Recognition of a Pseudomonas oxidoreductase by a minibinder

The starting design is a 71-residue minibinder that lays two of its strands against strands of its target, a pyridine nucleotide-disulfide oxidoreductase domain protein from the Pseudomonas syringae group.

Target: MALRGALIHGSRLVIIGAGFIGLEVAATARALGCQVMLLEAGPRLAGRVLPEEVSRALLDLHRQHGVDVQLNVVL

Starting design: GIRFSEDVPEKLRERIEKAAEEDDPEFEAVAANAFERFGLDPNDENPLVIIDYYDGGKEKLYLATAARLLQ

This is the structural model for those sequences.
Amino acid sequence: MALRGALIHGSRLVIIGAGFIGLEVAATARALGCQVMLLEAGPRLAGRVLPEEVSRALLDLHRQHGVDVQLNVVL
Amino acid sequence: GIRFSEDVPEKLRERIEKAAEEDDPEFEAVAANAFERFGLDPNDENPLVIIDYYDGGKEKLYLATAARLLQ
């Protein structure tokens, strides 16, 4: 496999997109002590599937746990 | 391959490993933009870049490294 990377204690992780799976990865990585940056193109987490109040609760939770969440980031 | 801590849930590990089997130049271009914009080194083994996207209403993952690491 040509792809290399690590999801281990102390590693760095960038997640592009804030769907349910991306949020699960972010939470797991923070529990491991990884540096986590989460980039979302839209104005809120999981906005395709969740009501606004739930998205806000998730945002607060992930930021509280140390995820660097950046919204409205278009790459 | 990808190195995982023993504490990573098995189901999540399997998803990430499956995502690593794909190779998509468009996603690698997005990752390269992120590497440049946020000062990441695509040759560094430690930064893992994951793209969480929707395809046909299904949520999927792509593991990106940088365009220079693609075959």
């Amino acid at each position: 496999m040509a792809l290399r990377g690590a999801l281990i204690h102390g590693s760095r992780l960038v997640i592009i997109g804030a769907g349910f799976i991306g949020l699960e990865v972010a939470a797991t990585a923070r529990a491991l002590g990884c540096q986590v940056m989460l980039l979302e193109a839209g104005p809120r987490l999981a906005g395709r599937v969740l009501p606004e109040e739930v998205s806000r609760a998730l945002l607060d939770l992930h930021r509280q746990h140390g995820v660097d969440v950046q919204l409205n980031v278009v790459l | 391959g990808i190195r995982f801590s023993e504490d990573v849930p098995e189901k999540l590990r399997e998803r990430i490993e499956k995502a690593a089997e794909e190779d998509d130049p468009e996603f690698e271009a997005v990752a390269a933009n992120a590497f440049e914009r946020f000062g990441l080194d695509p040759n560094d083994e430690n930064p893992l870049v994951i793209i969480d996207y929707y395809d046909g209403g299904k949520e999927k993952l792509y593991l990106a490294t940088a365009a220079r690491l693609l075959q």

The binder's first strand pairs with target Gly5 and Leu7, and its second with target Arg12, Val14 and Ile16. Its first helix rests on the target helix that begins at Phe20, while binder Asp52 and Glu59 hydrogen-bond to the backbone around that helix's start. All structures and binding outcomes here are predictions, with no experimental measurement behind them. Each mutant is built on and compared with the reference, the best design so far. Mutations are always in the binder.

Against the target, the p.Leu48Met/p.Tyr54Glu mutant is predicted to perform far worse than the reference. Both positions lie in the binder's second strand, where Leu48 touches target Leu13 and Tyr54 leans on target Arg48. The mutant cannot be placed reliably, so its contacts offer no explanation.

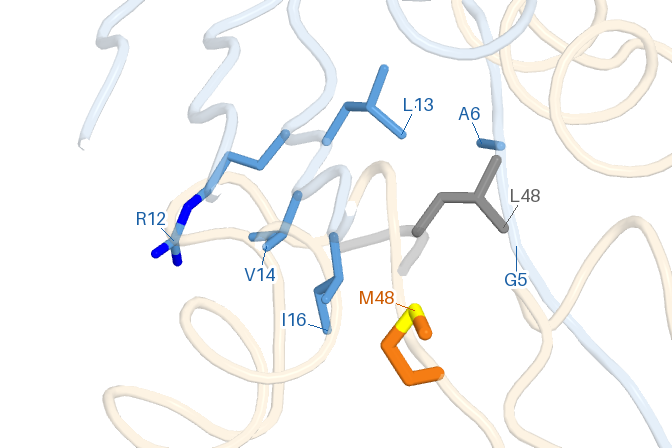
Mutation p.Leu48Met overlaid on the reference pose near target Arg12, Leu13 and Val14, with the old side chain gray, the new one orange and target residues blue. In every panel, a dashed line is a polar contact in that particular model; the text counts only contacts that most of the models share.

With p.Ile2Gln/p.Glu59Met in place, the target is expected to be engaged far worse than by the reference. Binder Ile2 only grazes the target, but Glu59, in the third strand, hydrogen-bonds to the backbone of target Phe20 and Ile21. A helix's first turn exposes amide groups that suit a carboxylate, so methionine plausibly removes an anchor, although no dependable pose emerges to show it.

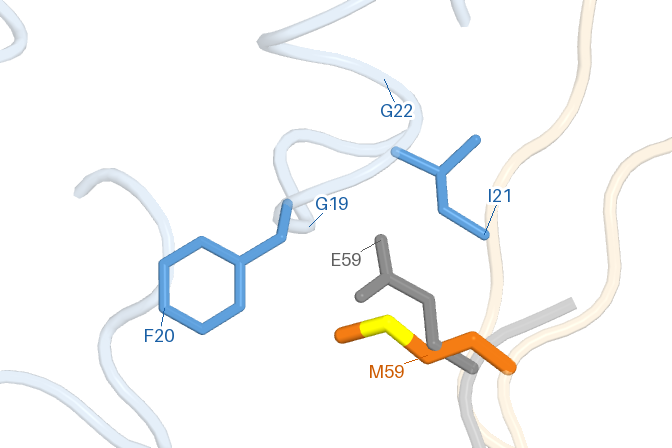
Mutation p.Glu59Met with target Gly19 through Gly22.

With p.Glu45Pro/p.Ile50Leu in place, predicted binding rises. In a binder loop, Glu45 has no lasting partner, whereas proline brushes target Arg4 and Gly5. Binder Leu50 keeps isoleucine's contact with target Leu13 and its backbone bonds to target Val14 and Ile16. These small changes explain little, though proline may stiffen the approach to the second strand. This mutant becomes the reference.

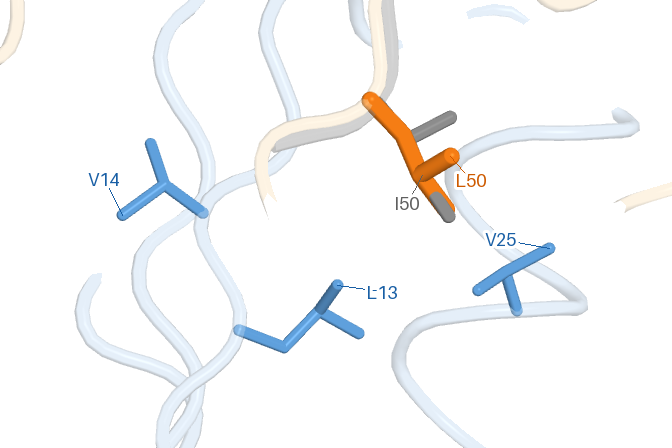
Mutation p.Ile50Leu with target Leu13, Val14 and Val25.

The pair p.Lys11His/p.Arg37Gln is predicted to render the binder more potent at binding than the reference. In the binder's first helix, His11 touches and hydrogen-bonds to target Glu24, where lysine makes no stable contact. In its second helix, Gln37 preserves the bond to the backbone of target Val74 but leaves target Leu75. The added polar contact is a likely contributor, though it is not tested alone. Both mutations are carried forward.

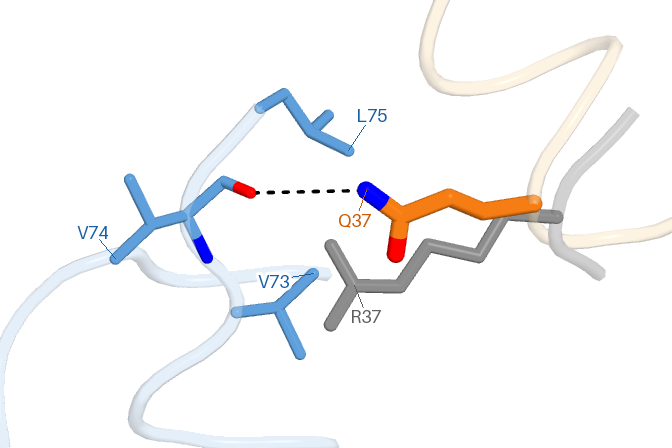
Mutation p.Arg37Gln with target Val73, Val74 and Leu75.

All told, the p.Arg3Leu/p.Phe38Leu mutant is computed to bind far more weakly. Binder Leu3 retains the first strand's backbone pairing and adds contact with target Ile8. In the binder's second helix, however, Phe38 spans target Met37, Leu39, Gln70 and Val73, of which leucine reaches only Leu39. Losing the broad aromatic ring seems the likelier cost.

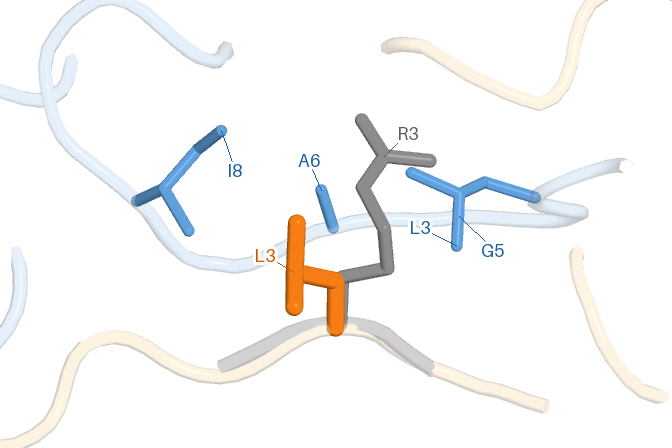
Mutation p.Arg3Leu with target Gly5, Ala6 and Ile8.

Against the target, the p.Phe4Trp/p.Asp52Leu mutant is expected to perform far worse than the reference. Tryptophan rests on target Leu7 as phenylalanine does. Binder Leu52 still pairs with target Ile16, but lacks aspartate's hydrogen bonds to the backbone of target Gly19 and Gly22. This glycine-rich turn probably favors a small polar acceptor over a hydrocarbon.

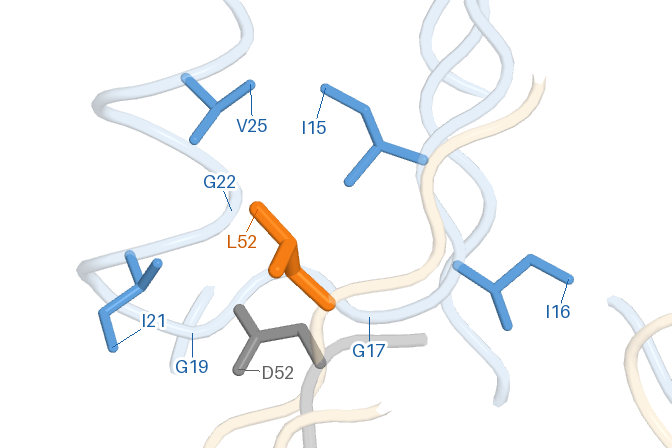
Mutation p.Asp52Leu with target Ile16, Gly19, Ile21 and Gly22.

With p.Leu48Met/p.Glu59Ser in place, modelled engagement of the target is far poorer than with the reference. Binder Met48 keeps its strand pairing and extends to target Leu7 and Leu13. Binder Ser59 scarcely reaches target Phe20 and Ile21, and glutamate's hydrogen bonds disappear. Polarity apparently does not suffice there without length or negative charge.

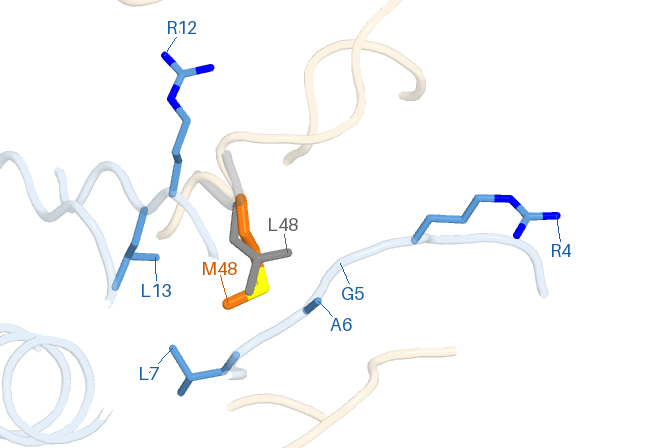
Mutation p.Leu48Met with target Gly5, Ala6, Leu7 and Leu13.

With p.Arg3Ile/p.Glu59Lys in place, predicted binding falls steeply. The binder adopts another pose, in which its residue 3 no longer pairs with target Gly5 and Leu7, and its Lys59 lies near the likewise positive target Arg12. Lysine is poorly matched to the positive end of a helix, which may help dislodge the original arrangement.

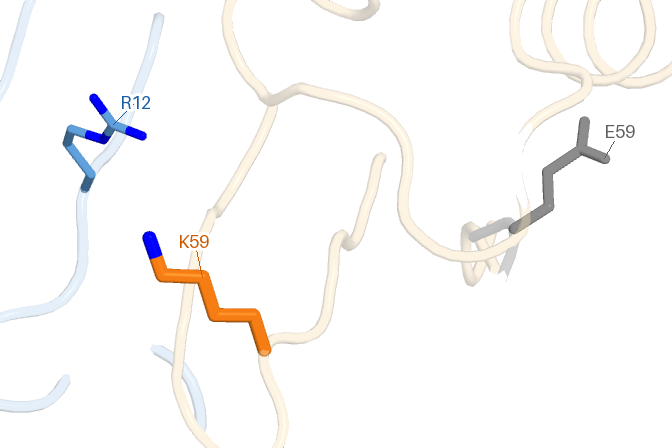
Mutation p.Glu59Lys with target Arg12, the reference binder overlaid on the new pose.

The pair p.Pro47Gln/p.Ala67Asp is predicted to leave the binder about as potent at binding as the reference. In the second strand, glutamine exchanges proline's contacts with target Leu13 and Val14 for a backbone bond to target Ala6. In the third helix, aspartate gives up a backbone bond to target Arg4 and meets target Ala2. Gains and losses seem to cancel, and neither mutation is kept.

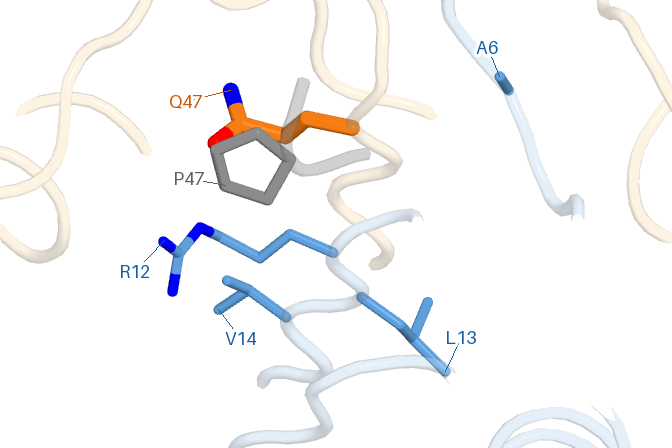
Mutation p.Pro47Gln with target Ala6, Arg12, Leu13 and Val14.

All told, the p.Phe4Ile/p.Val8Ala mutant is expected to bind more weakly. Binder Phe4 and the loop residue Val8 both cover target Leu7. Isoleucine maintains that contact, but alanine only skims target Leu32, and the first strand's backbone pairing rearranges. The smaller side chains may hold this strand less securely.

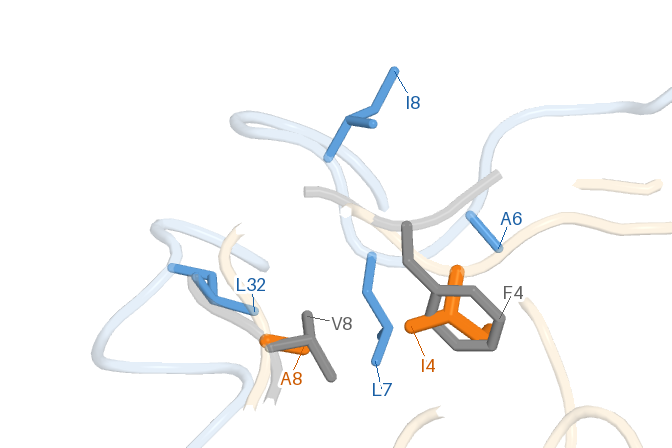
Mutations p.Phe4Ile/p.Val8Ala with target Leu7, Ile8 and Leu32.

Against the target, the p.Pro45Glu/p.Ala67Glu mutant is computed to perform worse than the reference. Binder residue 45 moves from target Arg4 to target Arg12, to which neighboring binder Asn46 loses its hydrogen bonds. Binder Glu67 touches target Arg4 without alanine's backbone bond. Either loss could matter, and the first fits a role for proline in shaping the loop.

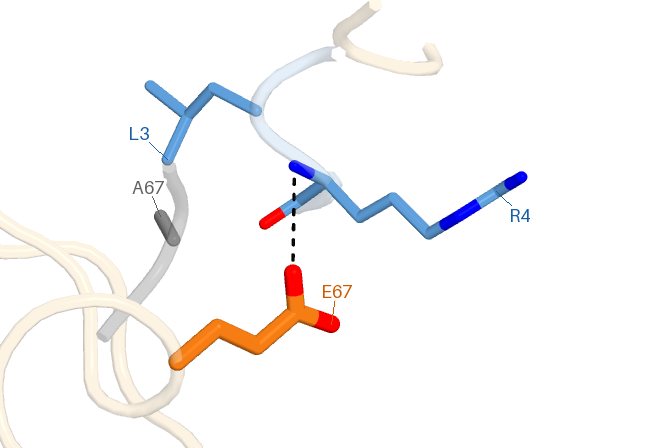
Mutation p.Ala67Glu with target Leu3 and Arg4, the reference binder overlaid on the new pose.

With p.Pro47Asp/p.Ala66Gly in place, the target is predicted to be engaged better than by the reference. Binder Asp47 gives up proline's contacts with target Leu13 and Val14 but forms a salt bridge with target Arg12, which also gains a bond to the backbone of binder Gly39. Glycine at 66 sheds only a faint contact with target Arg4. Since the mutant with neutral glutamine at 47 brings no gain, charge is a plausible cause, although the accompanying mutations differ. This mutant becomes the reference.

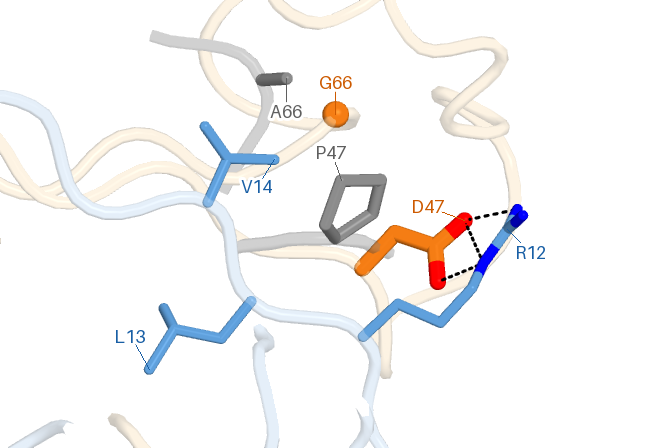
Mutations p.Pro47Asp/p.Ala66Gly with target Arg12, Leu13 and Val14.

With p.Leu12Ile/p.Pro45Glu in place, computed binding falls. In the binder's first helix, Leu12 lies across target Glu24, Val25 and Thr28, whereas isoleucine meets target Ile21 and Glu24 in a shifted pose. Binder residue 45 also loses the backbone bond it now makes with target Ala6. Both altered branching in the helix and a looser loop may contribute.

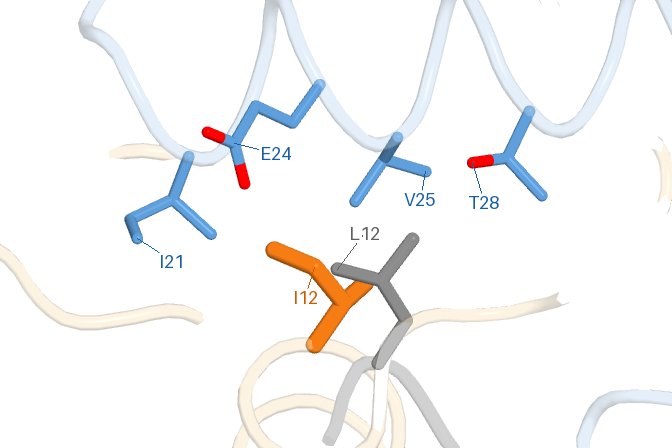
Mutation p.Leu12Ile with target Ile21, Glu24, Val25 and Thr28.

The pair p.Leu50Val/p.Glu59Ile is expected to render the binder far less potent at binding than the reference. Valine preserves the strand pairing but touches target Leu13 instead of target Ile15 and Val25. Isoleucine contacts only target Ile21 and cannot supply glutamate's hydrogen bonds, probably the larger penalty.

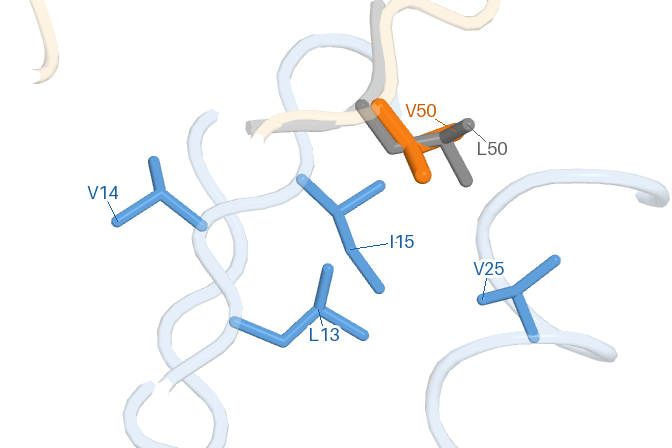
Mutation p.Leu50Val with target Leu13, Ile15 and Val25.

All told, the p.Leu12Ala/p.Leu50Tyr mutant is predicted to bind far more weakly. Alanine reduces leucine's hold on the target helix to a light touch on target Thr28. Tyrosine keeps the contacts of binder Leu50 and adds target Ile21, while binder His11 no longer rests against target Glu24. A larger residue on the strand apparently fails to make up for the gap between the helices, and may itself crowd the site.

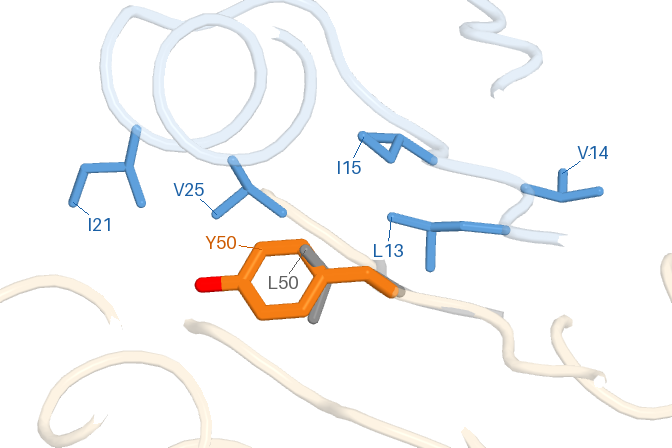
Mutation p.Leu50Tyr with target Ile15, Ile21 and Val25.

Against the target, the p.Ala34Leu/p.Arg68Ile mutant is modelled as performing on par with the reference. In the second helix, leucine settles against target Ile16 and Leu75, which alanine hardly reaches. In the third, isoleucine meets target Arg4 where arginine has no regular partner. Yet binder Phe38 loses target Leu75 and binder Val49 loses target Ile16, suggesting that packing is merely redistributed. The reference stands.

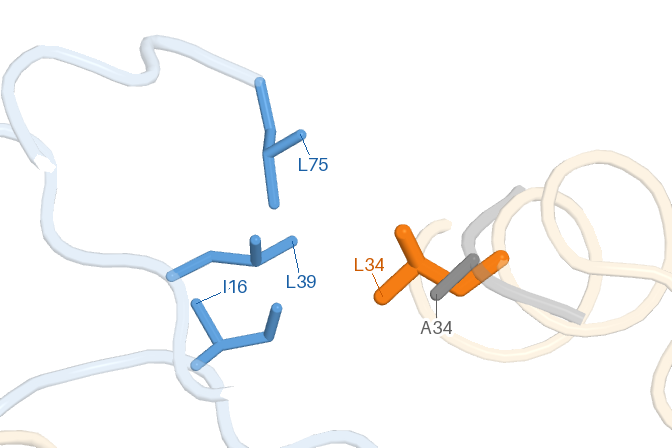
Mutation p.Ala34Leu with target Ile16, Leu39 and Leu75.

With p.Leu40Ser/p.Glu59Val in place, the target is expected to be engaged far worse than by the reference. Serine abandons the loop's contacts with target Arg12 and Val14. Valine only grazes target Ile21, without glutamate's bonds to the start of the helix. A hydrophobic contact and a polar anchor vanish together, and their costs cannot be separated.

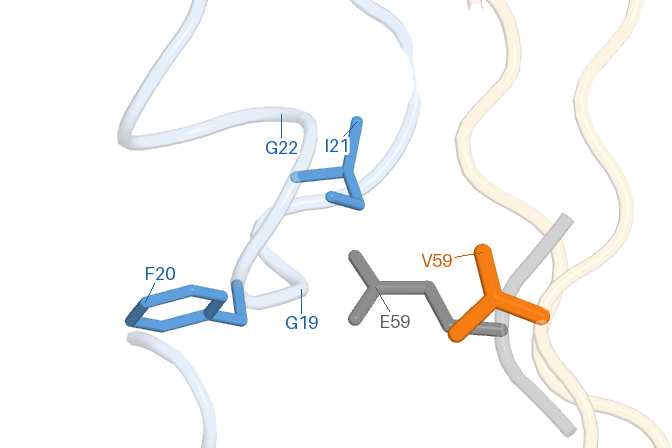
Mutation p.Glu59Val with target Gly19 through Gly22.

The best design overall carries p.Lys11His/p.Arg37Gln/p.Glu45Pro/p.Pro47Asp/p.Ile50Leu/p.Ala66Gly. It is predicted to bind far better than the starting design, through a confidently modelled interface.

Final design: GIRFSEDVPEHLRERIEKAAEEDDPEFEAVAANAFEQFGLDPNDPNDLVLIDYYDGGKEKLYLATGARLLQ

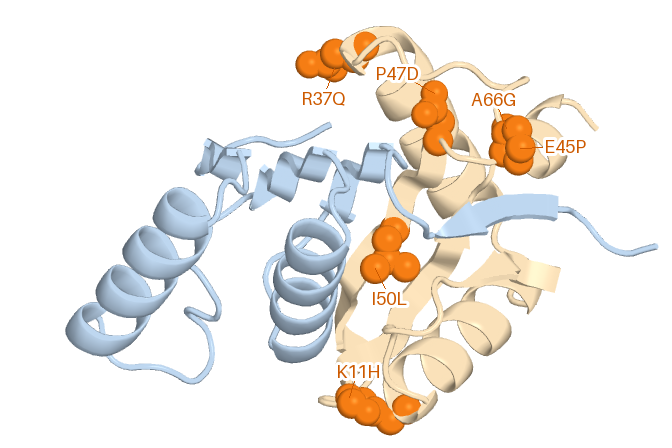
The whole final complex, with the target pale blue, the binder pale orange and side chains that differ from the start as orange spheres.

The predictions favor a binder that pairs its backbone with two target segments, through binder residues 3 and 5 along target Gly5 to Leu7, and binder residues 46 to 52 along target Arg12 to Ile16. They also favor carboxylates at binder positions 52 and 59, facing the exposed backbone of target Gly19 to Gly22. Because mutations always come in pairs, single-residue preferences are inferences. The best supported is binder Glu59, since every mutant replacing it, whether with a hydrophobic, small polar or positive residue, fares far worse.

Around these anchors, the predictions favor leucines at binder positions 12 and 50 against the target helix, an aromatic ring at 38, and sizeable hydrophobic side chains at 4, 8 and 40. The predicted gains come with proline at 45, histidine at 11 facing target Glu24, and aspartate at 47 facing target Arg12. The changes to avoid are removing either anchoring carboxylate, shrinking the hydrophobic contacts and returning position 45 to glutamate. Extra bulk that only takes over a neighbor's contacts brings no predicted benefit.